User: What surface does this 94-residue minibinder cover on its target, a HIT family protein from a Candidatus Parcubacteria bacterium?

Target: MNQNDNNKETHDQDNIEANCLFCKVLRSETPSTKVYEDDETLAFLNIFPHTRGHMLIIPKNHHENIYSTPVETWCRMNITAQKITIAMKNALSADGVNLLMNNESSAGQVIFHTHIHIIPRYNDFTEEKYTYAENETDELAKELKEVL

Starting binder: GASEEAIELIRELLEDMRNAGDEDEFLEAMEELIDILKEYANSKRMQLYIDVYEALAQLYALGKKGSKGNDFIESLYEATEEELKNSPAFAALR

Backbone model:
């Protein structure tokens, strides 16, 4: 019985999670500004935001995209997405909010750990690229946490 | 000086990534960029960008590629260069 080479599935999963950027965020191995966390999900600020407050919601268990996400995990992500969307209105006075998910590279997915974008929109900011000032993300997280 | 040479090499590698003729050329340039950035990683923000480049390199090596001209990737290039300009090693070049 040869077991060295027959454990490919476990080896591949370990490599995927060890090198997944969002798994590193979950393990606090890479810098992030976390805004909301429960037993199954994490919400944190996008590092290249379209608008002030642009957020990502991820499951704590690694799933590549919507096709491989268990329905229970999908439901938990959307419960968090609703909480974050309401916080965008209450803390950031967003005039509107986009919820967006990219599945596969043709649709713009770059990090293959499933995530929902929550993008607050402001009538006086119509661009698609926002740059945070130094320390602004800490202040923003504080504002959002006050209504979550 | 040495800082100028490092910045110019990084800019050349970013341009090589933009102009790569295939995914192998893209990956090779990115791996070389990662090595150089690690020599000059002096902030948490630069370490974050290095982590992003490493995640992309792994995806390309596994054949789960993204687009070379993707807006996310271009934002990463711009952020990398800006963080280098804010570094003490490169402040005199601004």
């Amino acid at each position: 019985m040869n077991q060295n080479d027959n454990n490919k599935e476990t080896h591949d999963q370990d490599n995927i999670e060890a090198n997944c950027l969002f798994c590193k965020v979950l393990r606090s191995e890479t810098p992030s500004t976390k805004v909301y966390e429960d037993d199954e999900t994490l919400a944190f600020l996008n590092i290249f935001p379209h608008t002030r407050g642009h957020m990502l919601i991820i499951p704590k268990n690694h799933h590549e995209n919507i096709y491989s996400t268990p329905v229970e995990t999908w439901c938990r992500m959307n419960i968090t997405a609703q909480k974050i969307t309401i916080a965008m209105k209450n803390a950031l006075s967003a005039d509107g909010v986009n919820l967006l998910m990219n599945n596969e590279s043709s649709a713009g997915q770059v990090i293959f750990h499933t995530h929902i974008h929550i993008i607050p929109r402001y009538n006086d900011f119509t661009e698609e690229k926002y740059t945070y000032a130094e320390n602004e993300t800490d202040e923003l997280a504080k504002e959002l946490k006050e209504v979550l | 000086g040495a800082s100028e040479e490092a910045i110019e090499l990084i800019r050349e590698l970013l341009e090589d990534m933009r102009n790569a003729g295939d995914e192998d050329e893209f990956l090779e340039a990115m791996e070389e960029l990662i090595d150089i950035l690690k020599e000059y990683a002096n902030s948490k923000r630069m370490q974050l960008y290095i982590d992003v480049y490493e995640a992309l390199a792994q995806l390309y090596a596994l054949g789960k590629k993204g687009s070379k001209g993707n807006d996310f990737i271009e934002s990463l290039y711009e952020a990398t260069e800006e963080e280098l300009k804010n570094s003490p090693a490169f402040a005199a070049l601004r």

Expert: It covers a largely hydrophobic patch formed by the target's helical L21 and loop residues P31, I47, F48, V110 and F112, along with polar N19, K24, T30, E64 and K129. The binder uses helices 3 and 4 and the loop between them. All structures and binding outcomes here are predictions, untested by experiment. Each mutant is compared with the parent sequence, the best binder so far.

User: Binder Y49, in helix 3, rests against target F48. Does Y49->R hurt binding?

Expert: Yes, predicted binding suffers badly. The mutant has no reliable modelled pose, so its contacts are unknown. A flexible, charged side chain probably replaces ring-against-ring packing poorly.

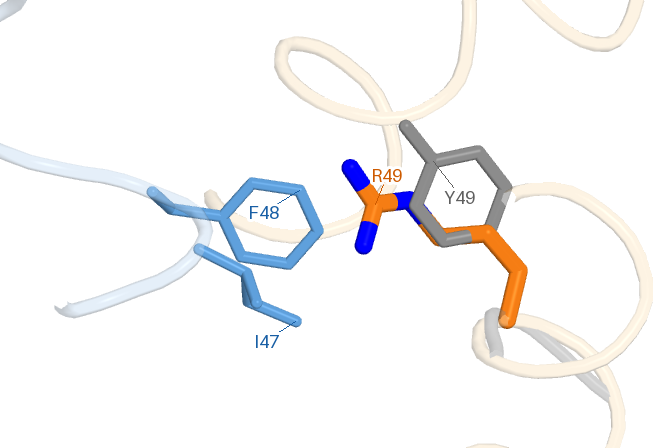
Y49->R laid onto the parent's pose near target I47 and F48, with the old side chain gray, the new one orange and target residues blue. Each close-up shows one of several predicted models, with close polar atoms joined by dashes; the text follows the consensus of the predictions, so the two can differ.

User: Binder L59, in helix 3, touches target F112, and F72, in helix 4, touches target F48 and V110. Does L59->Y/F72->Y do anything to binding at all?

Expert: Yes, it greatly strengthens predicted binding, and this mutant becomes the parent sequence. Both tyrosines keep the old contacts and reach target I111. Y59 also hydrogen-bonds to the target's F112 backbone, and binder K64 gains packing against F112. Fuller coverage of this hydrophobic loop plausibly helps, though neither substitution can be credited alone.

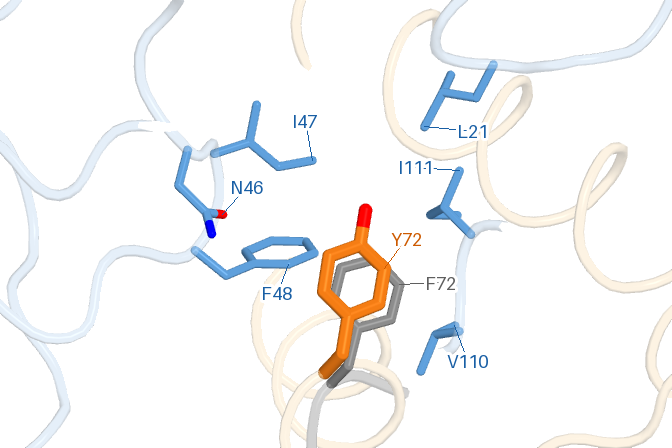
F72->Y beside target F48, V110 and I111.

User: Binder Y72 now lies against target F48, V110 and I111. Is Y72->Q tolerated without loss of affinity?

Expert: No, much of the predicted affinity is lost. Glutamine only grazes target N46, F48 and H50, and binder N70 leaves target V110, although binder Q58 gains a hydrogen bond to the target's N15 backbone. A slim polar chain probably cannot fill the ring's place.

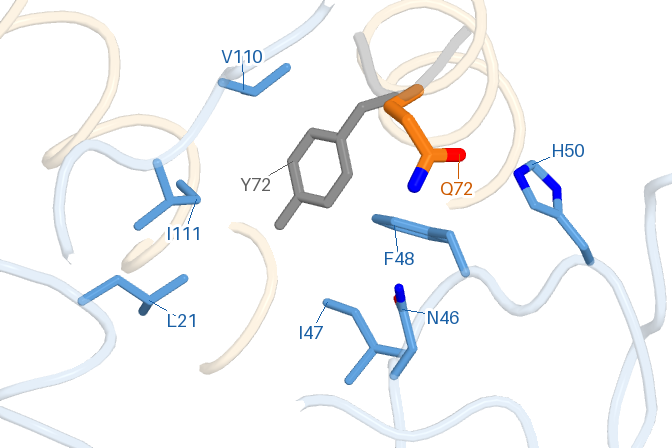
Y72->Q among target N46, F48, H50, V110 and I111.

User: Binder Y59 contacts target I111 and F112, and the backbone of binder loop residue K65 hydrogen-bonds to target S105. Rate Y59->I/K65->T: helps, hurts, or neutral?

Expert: It hurts, by prediction. Isoleucine keeps F112 but loses I111 and the hydrogen bond to F112's backbone, while threonine merely brushes S105. Binder Y72 also slips off I111. Either substitution could be responsible.

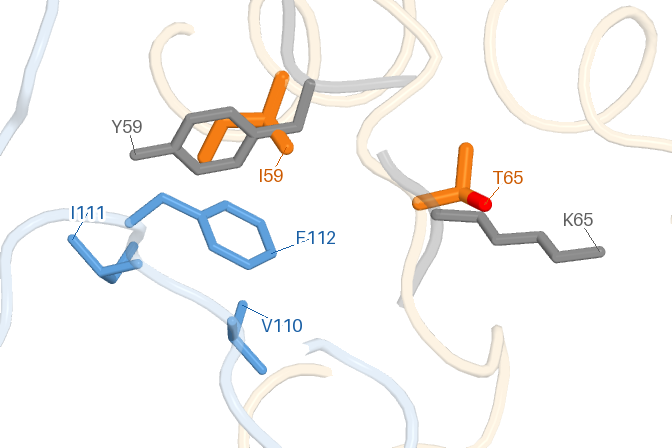
Y59->I/K65->T, with target V110, I111 and F112.

User: Binder E78, in helix 4, forms a salt bridge with target K129. Does E78->K hurt binding?

Expert: No, predicted binding is essentially unchanged, and the parent sequence stays. The new lysine finds no steady partner, while binder S75 hydrogen-bonds to K129. The salt bridge seems dispensable, perhaps because the new bond compensates.

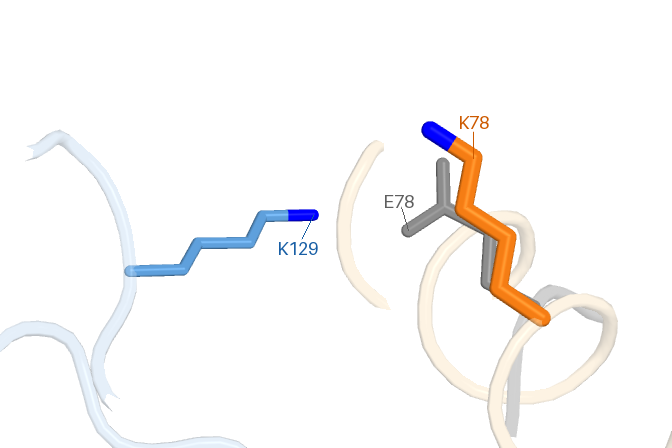
E78->K near target K129.

User: Binder Y59 contacts target I111 and F112, while binder loop residue K64 pairs with target E64 and touches F112. Does Y59->N/K64->A do anything to binding at all?

Expert: Yes, it weakens predicted binding. Both new residues touch F112, and asparagine hydrogen-bonds to the target's V110 backbone, but position 59 loses I111 and the salt bridge disappears. Binder A55, L56 and Q58 gain contacts, while N70 loses V110. Losing the ring, the charge or both probably outweighs the gains.

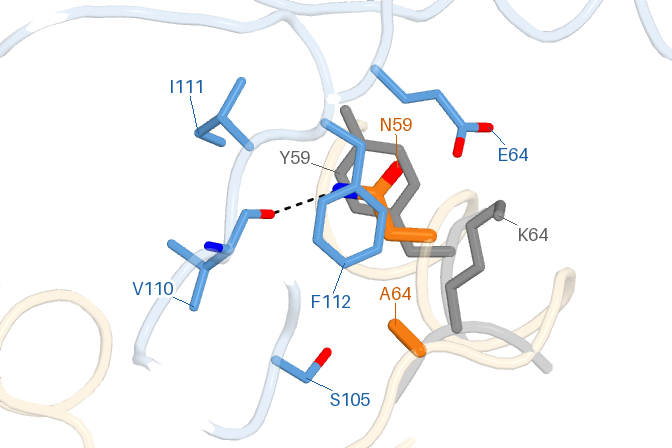
Y59->N/K64->A near target E64, V110, I111 and F112.

User: Binder L76, in helix 4, sits against target F48. Is L76->V tolerated without loss of affinity?

Expert: No, predicted affinity falls. Valine still touches F48, but binder Y72 loses target I111. The shorter, beta-branched side chain may fit less snugly, and it generally suits helices less well than leucine.

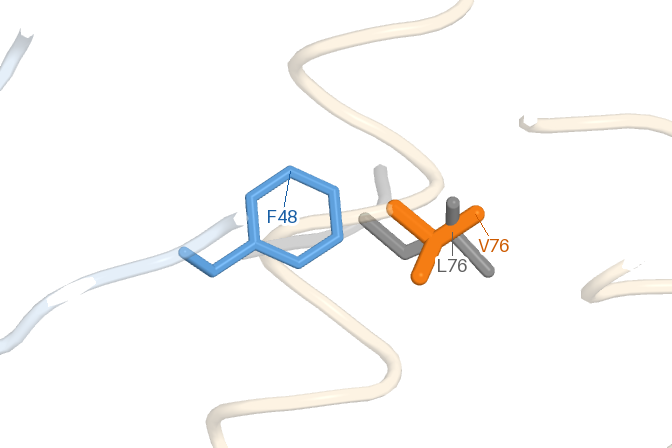
L76->V beside target F48.

User: In helix 3, binder D51 forms a salt bridge with target K24 and a hydrogen bond with T30, while binder V52 touches target L21. Rate D51->A/V52->L: helps, hurts, or neutral?

Expert: The prediction is that it hurts. Alanine makes neither polar bond, and leucine keeps L21. Binder K44 and L48 gain packing on target P31 and T30 respectively, but binder N70 loses V110 and Y72 loses I111. The missing polar bonds or the added bulk could each explain it.

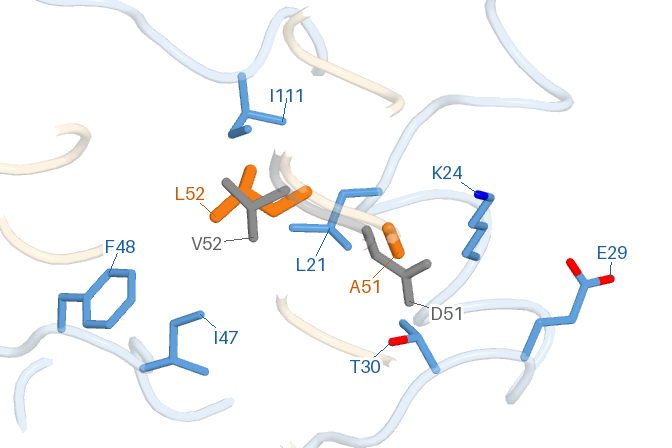
D51->A/V52->L near target L21, K24 and T30.

User: Binder G66, in the loop, only skims target S105. Does G66->I hurt binding?

Expert: No, it helps predicted binding, and the mutant becomes the parent sequence. Isoleucine settles against target V110 and F112, though binder N70 loses V110. It probably covers hydrophobic surface that glycine, with no side chain, leaves open.

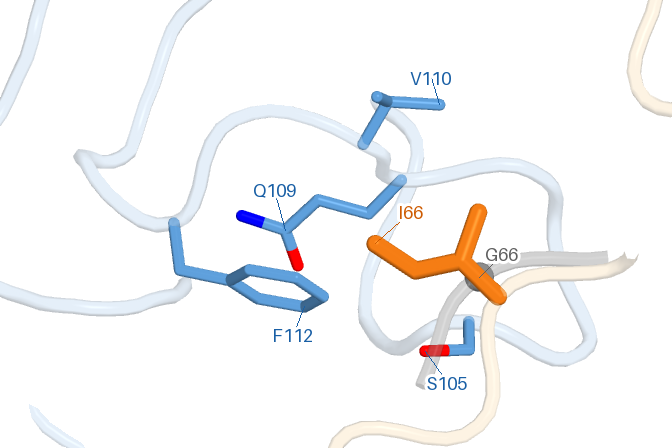
G66->I near target S105, V110 and F112.

User: With binder I66 against target V110 and F112, does I66->L do anything to binding at all?

Expert: Yes, modelled binding weakens. Leucine retains F112 but misses V110, and binder R45 loses its salt bridge to target E134. The two side chains are the same size, so shape seems to matter: isoleucine branches closer to the backbone.

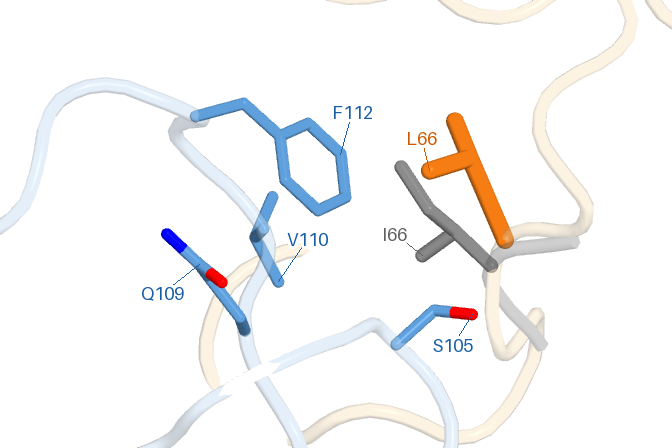
I66->L beside target V110 and F112.

User: Binder I66 still spans target V110 and F112. Is I66->N tolerated without loss of affinity?

Expert: No, computed affinity drops. Asparagine makes only glancing contact with target S105 and V110, and binder Q58 loses its hydrogen bond to target N19. A polar amide is probably a poor match for this greasy spot.

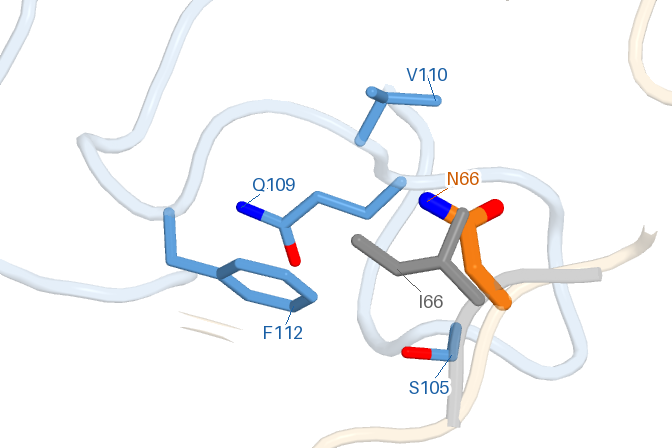
I66->N near target S105, V110 and F112.

User: Binder Y59 meets target I111 and F112, and Y72 meets target F48, V110 and I111. Rate Y59->I/Y72->L: helps, hurts, or neutral?

Expert: It hurts predicted binding severely. Isoleucine keeps only F112, without the backbone hydrogen bond, while leucine retains all of Y72's partners. Binder D51 loses its salt bridge to target K24, and V52 leaves target L21. Smaller aliphatic side chains may fill the space less well than rings, but their separate effects are unknown.

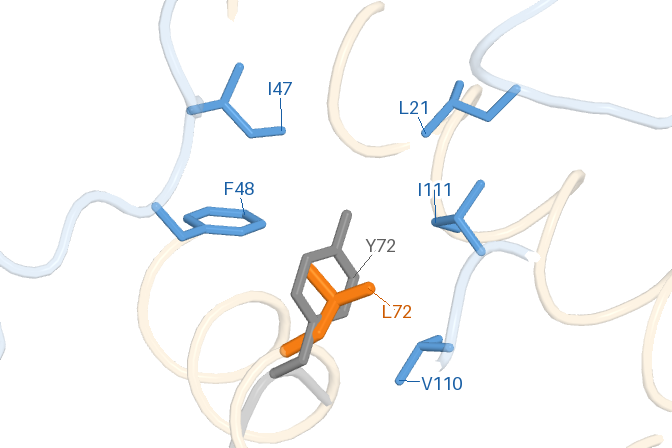
Y72->L among target F48, V110 and I111.

User: Binder K44, in helix 3, hardly reaches target P31. Does K44->T hurt binding?

Expert: No, predicted binding is about the same, so the parent sequence is kept. Threonine does pack against P31, but this contact apparently adds little.

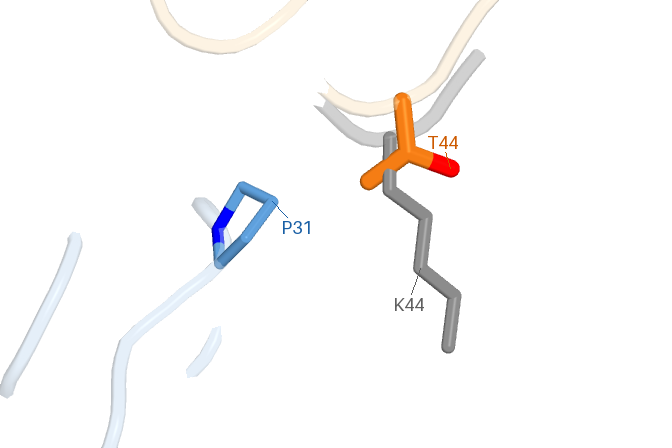
K44->T beside target P31.

User: Returning to binder L76 against target F48, does L76->E do anything to binding at all?

Expert: Yes, it sharply weakens predicted binding, and no trustworthy pose emerges. Burying a negative charge against a phenylalanine is probably costly. Together with the valine result, this suggests the site needs both hydrophobicity and leucine's shape.

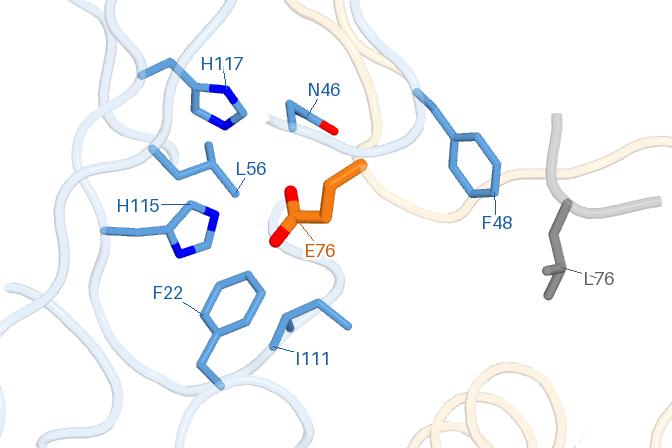
L76->E laid onto the parent's pose near target N46, F48 and I111.

User: Binder Y72 covers target F48, V110 and I111. Is Y72->H tolerated without loss of affinity?

Expert: No, the predicted loss is large. Histidine holds only V110, and the salt bridge from binder R45 to target E134 goes too. Being aromatic is apparently insufficient, as this smaller, more polar ring covers less of the patch.

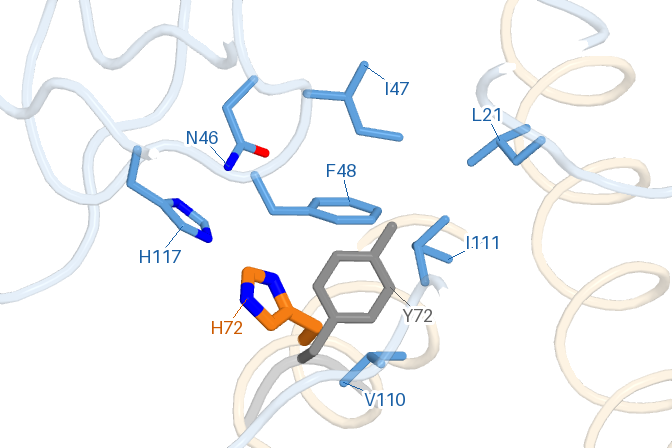
Y72->H among target F48, V110 and I111.

User: In helix 3, binder Q58 touches and hydrogen-bonds to target N19, and Y59 contacts target I111 and F112. Rate Q58->E/Y59->N: helps, hurts, or neutral?

Expert: It hurts greatly in the prediction. Glutamate touches N19 without the hydrogen bond. Asparagine keeps F112 and bonds to the target's V110 backbone, but loses I111. Binder S67 gains a hydrogen bond to the target's S105 backbone, yet salt bridges vanish from binder R45 to target E134 and from binder D51 and E54 to target K24. The interface seems to shift broadly, and neither substitution can be singled out.

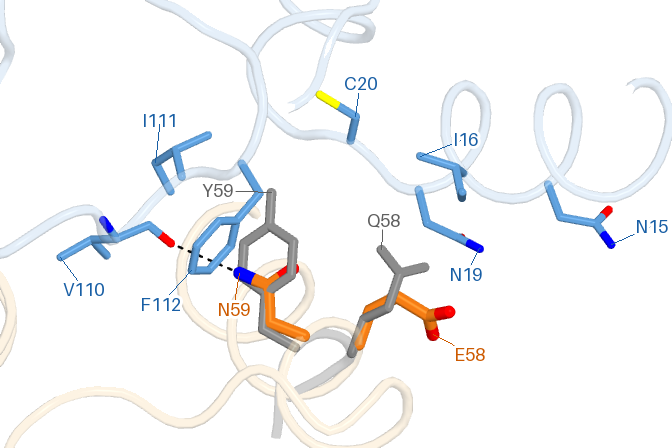
Q58->E/Y59->N near target N19, V110, I111 and F112.

User: Which design is best overall?

Expert: The one carrying L59->Y/G66->I/F72->Y. It is predicted to bind far better than the starting binder, with a confidently modelled interface.

Final binder: GASEEAIELIRELLEDMRNAGDEDEFLEAMEELIDILKEYANSKRMQLYIDVYEALAQYYALGKKISKGNDYIESLYEATEEELKNSPAFAALR

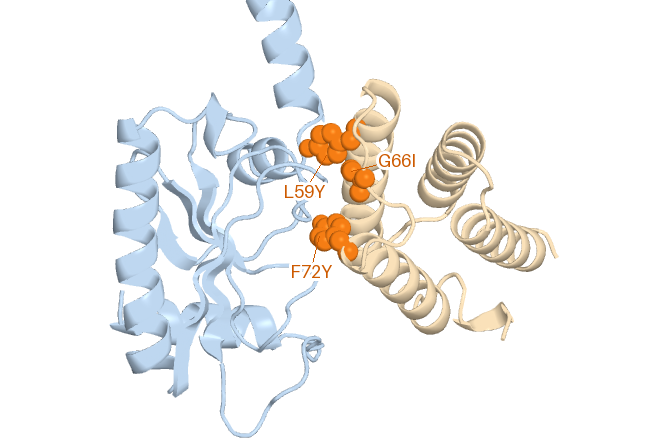
The final complex, with the target pale blue, the binder pale orange and side chains that differ from the start as orange spheres.

User: What does this target want from a binder?

Expert: The predictions favor close hydrophobic coverage of target F48 and the V110, I111 and F112 loop. Around F48, that means tyrosine at binder position 49, leucine at 76 and a large aromatic ring at 72, where tyrosine also reaches I111. Along the loop, they favor isoleucine at binder position 66 and tyrosine at 59, which offers both packing and a backbone hydrogen bond, although position 59 never changes alone.

Binder D51, Q58 and K64 supply polar contacts that seem worth keeping, with the same caveat, whereas positions 44 and 78 tolerate the substitutions tried. The predictions argue against charges at 49 or 76, smaller polar side chains at 72, and asparagine at 66. Even conservative swaps, such as leucine at 66 or valine at 76, lower predicted affinity, so shape appears to count as well as hydrophobicity.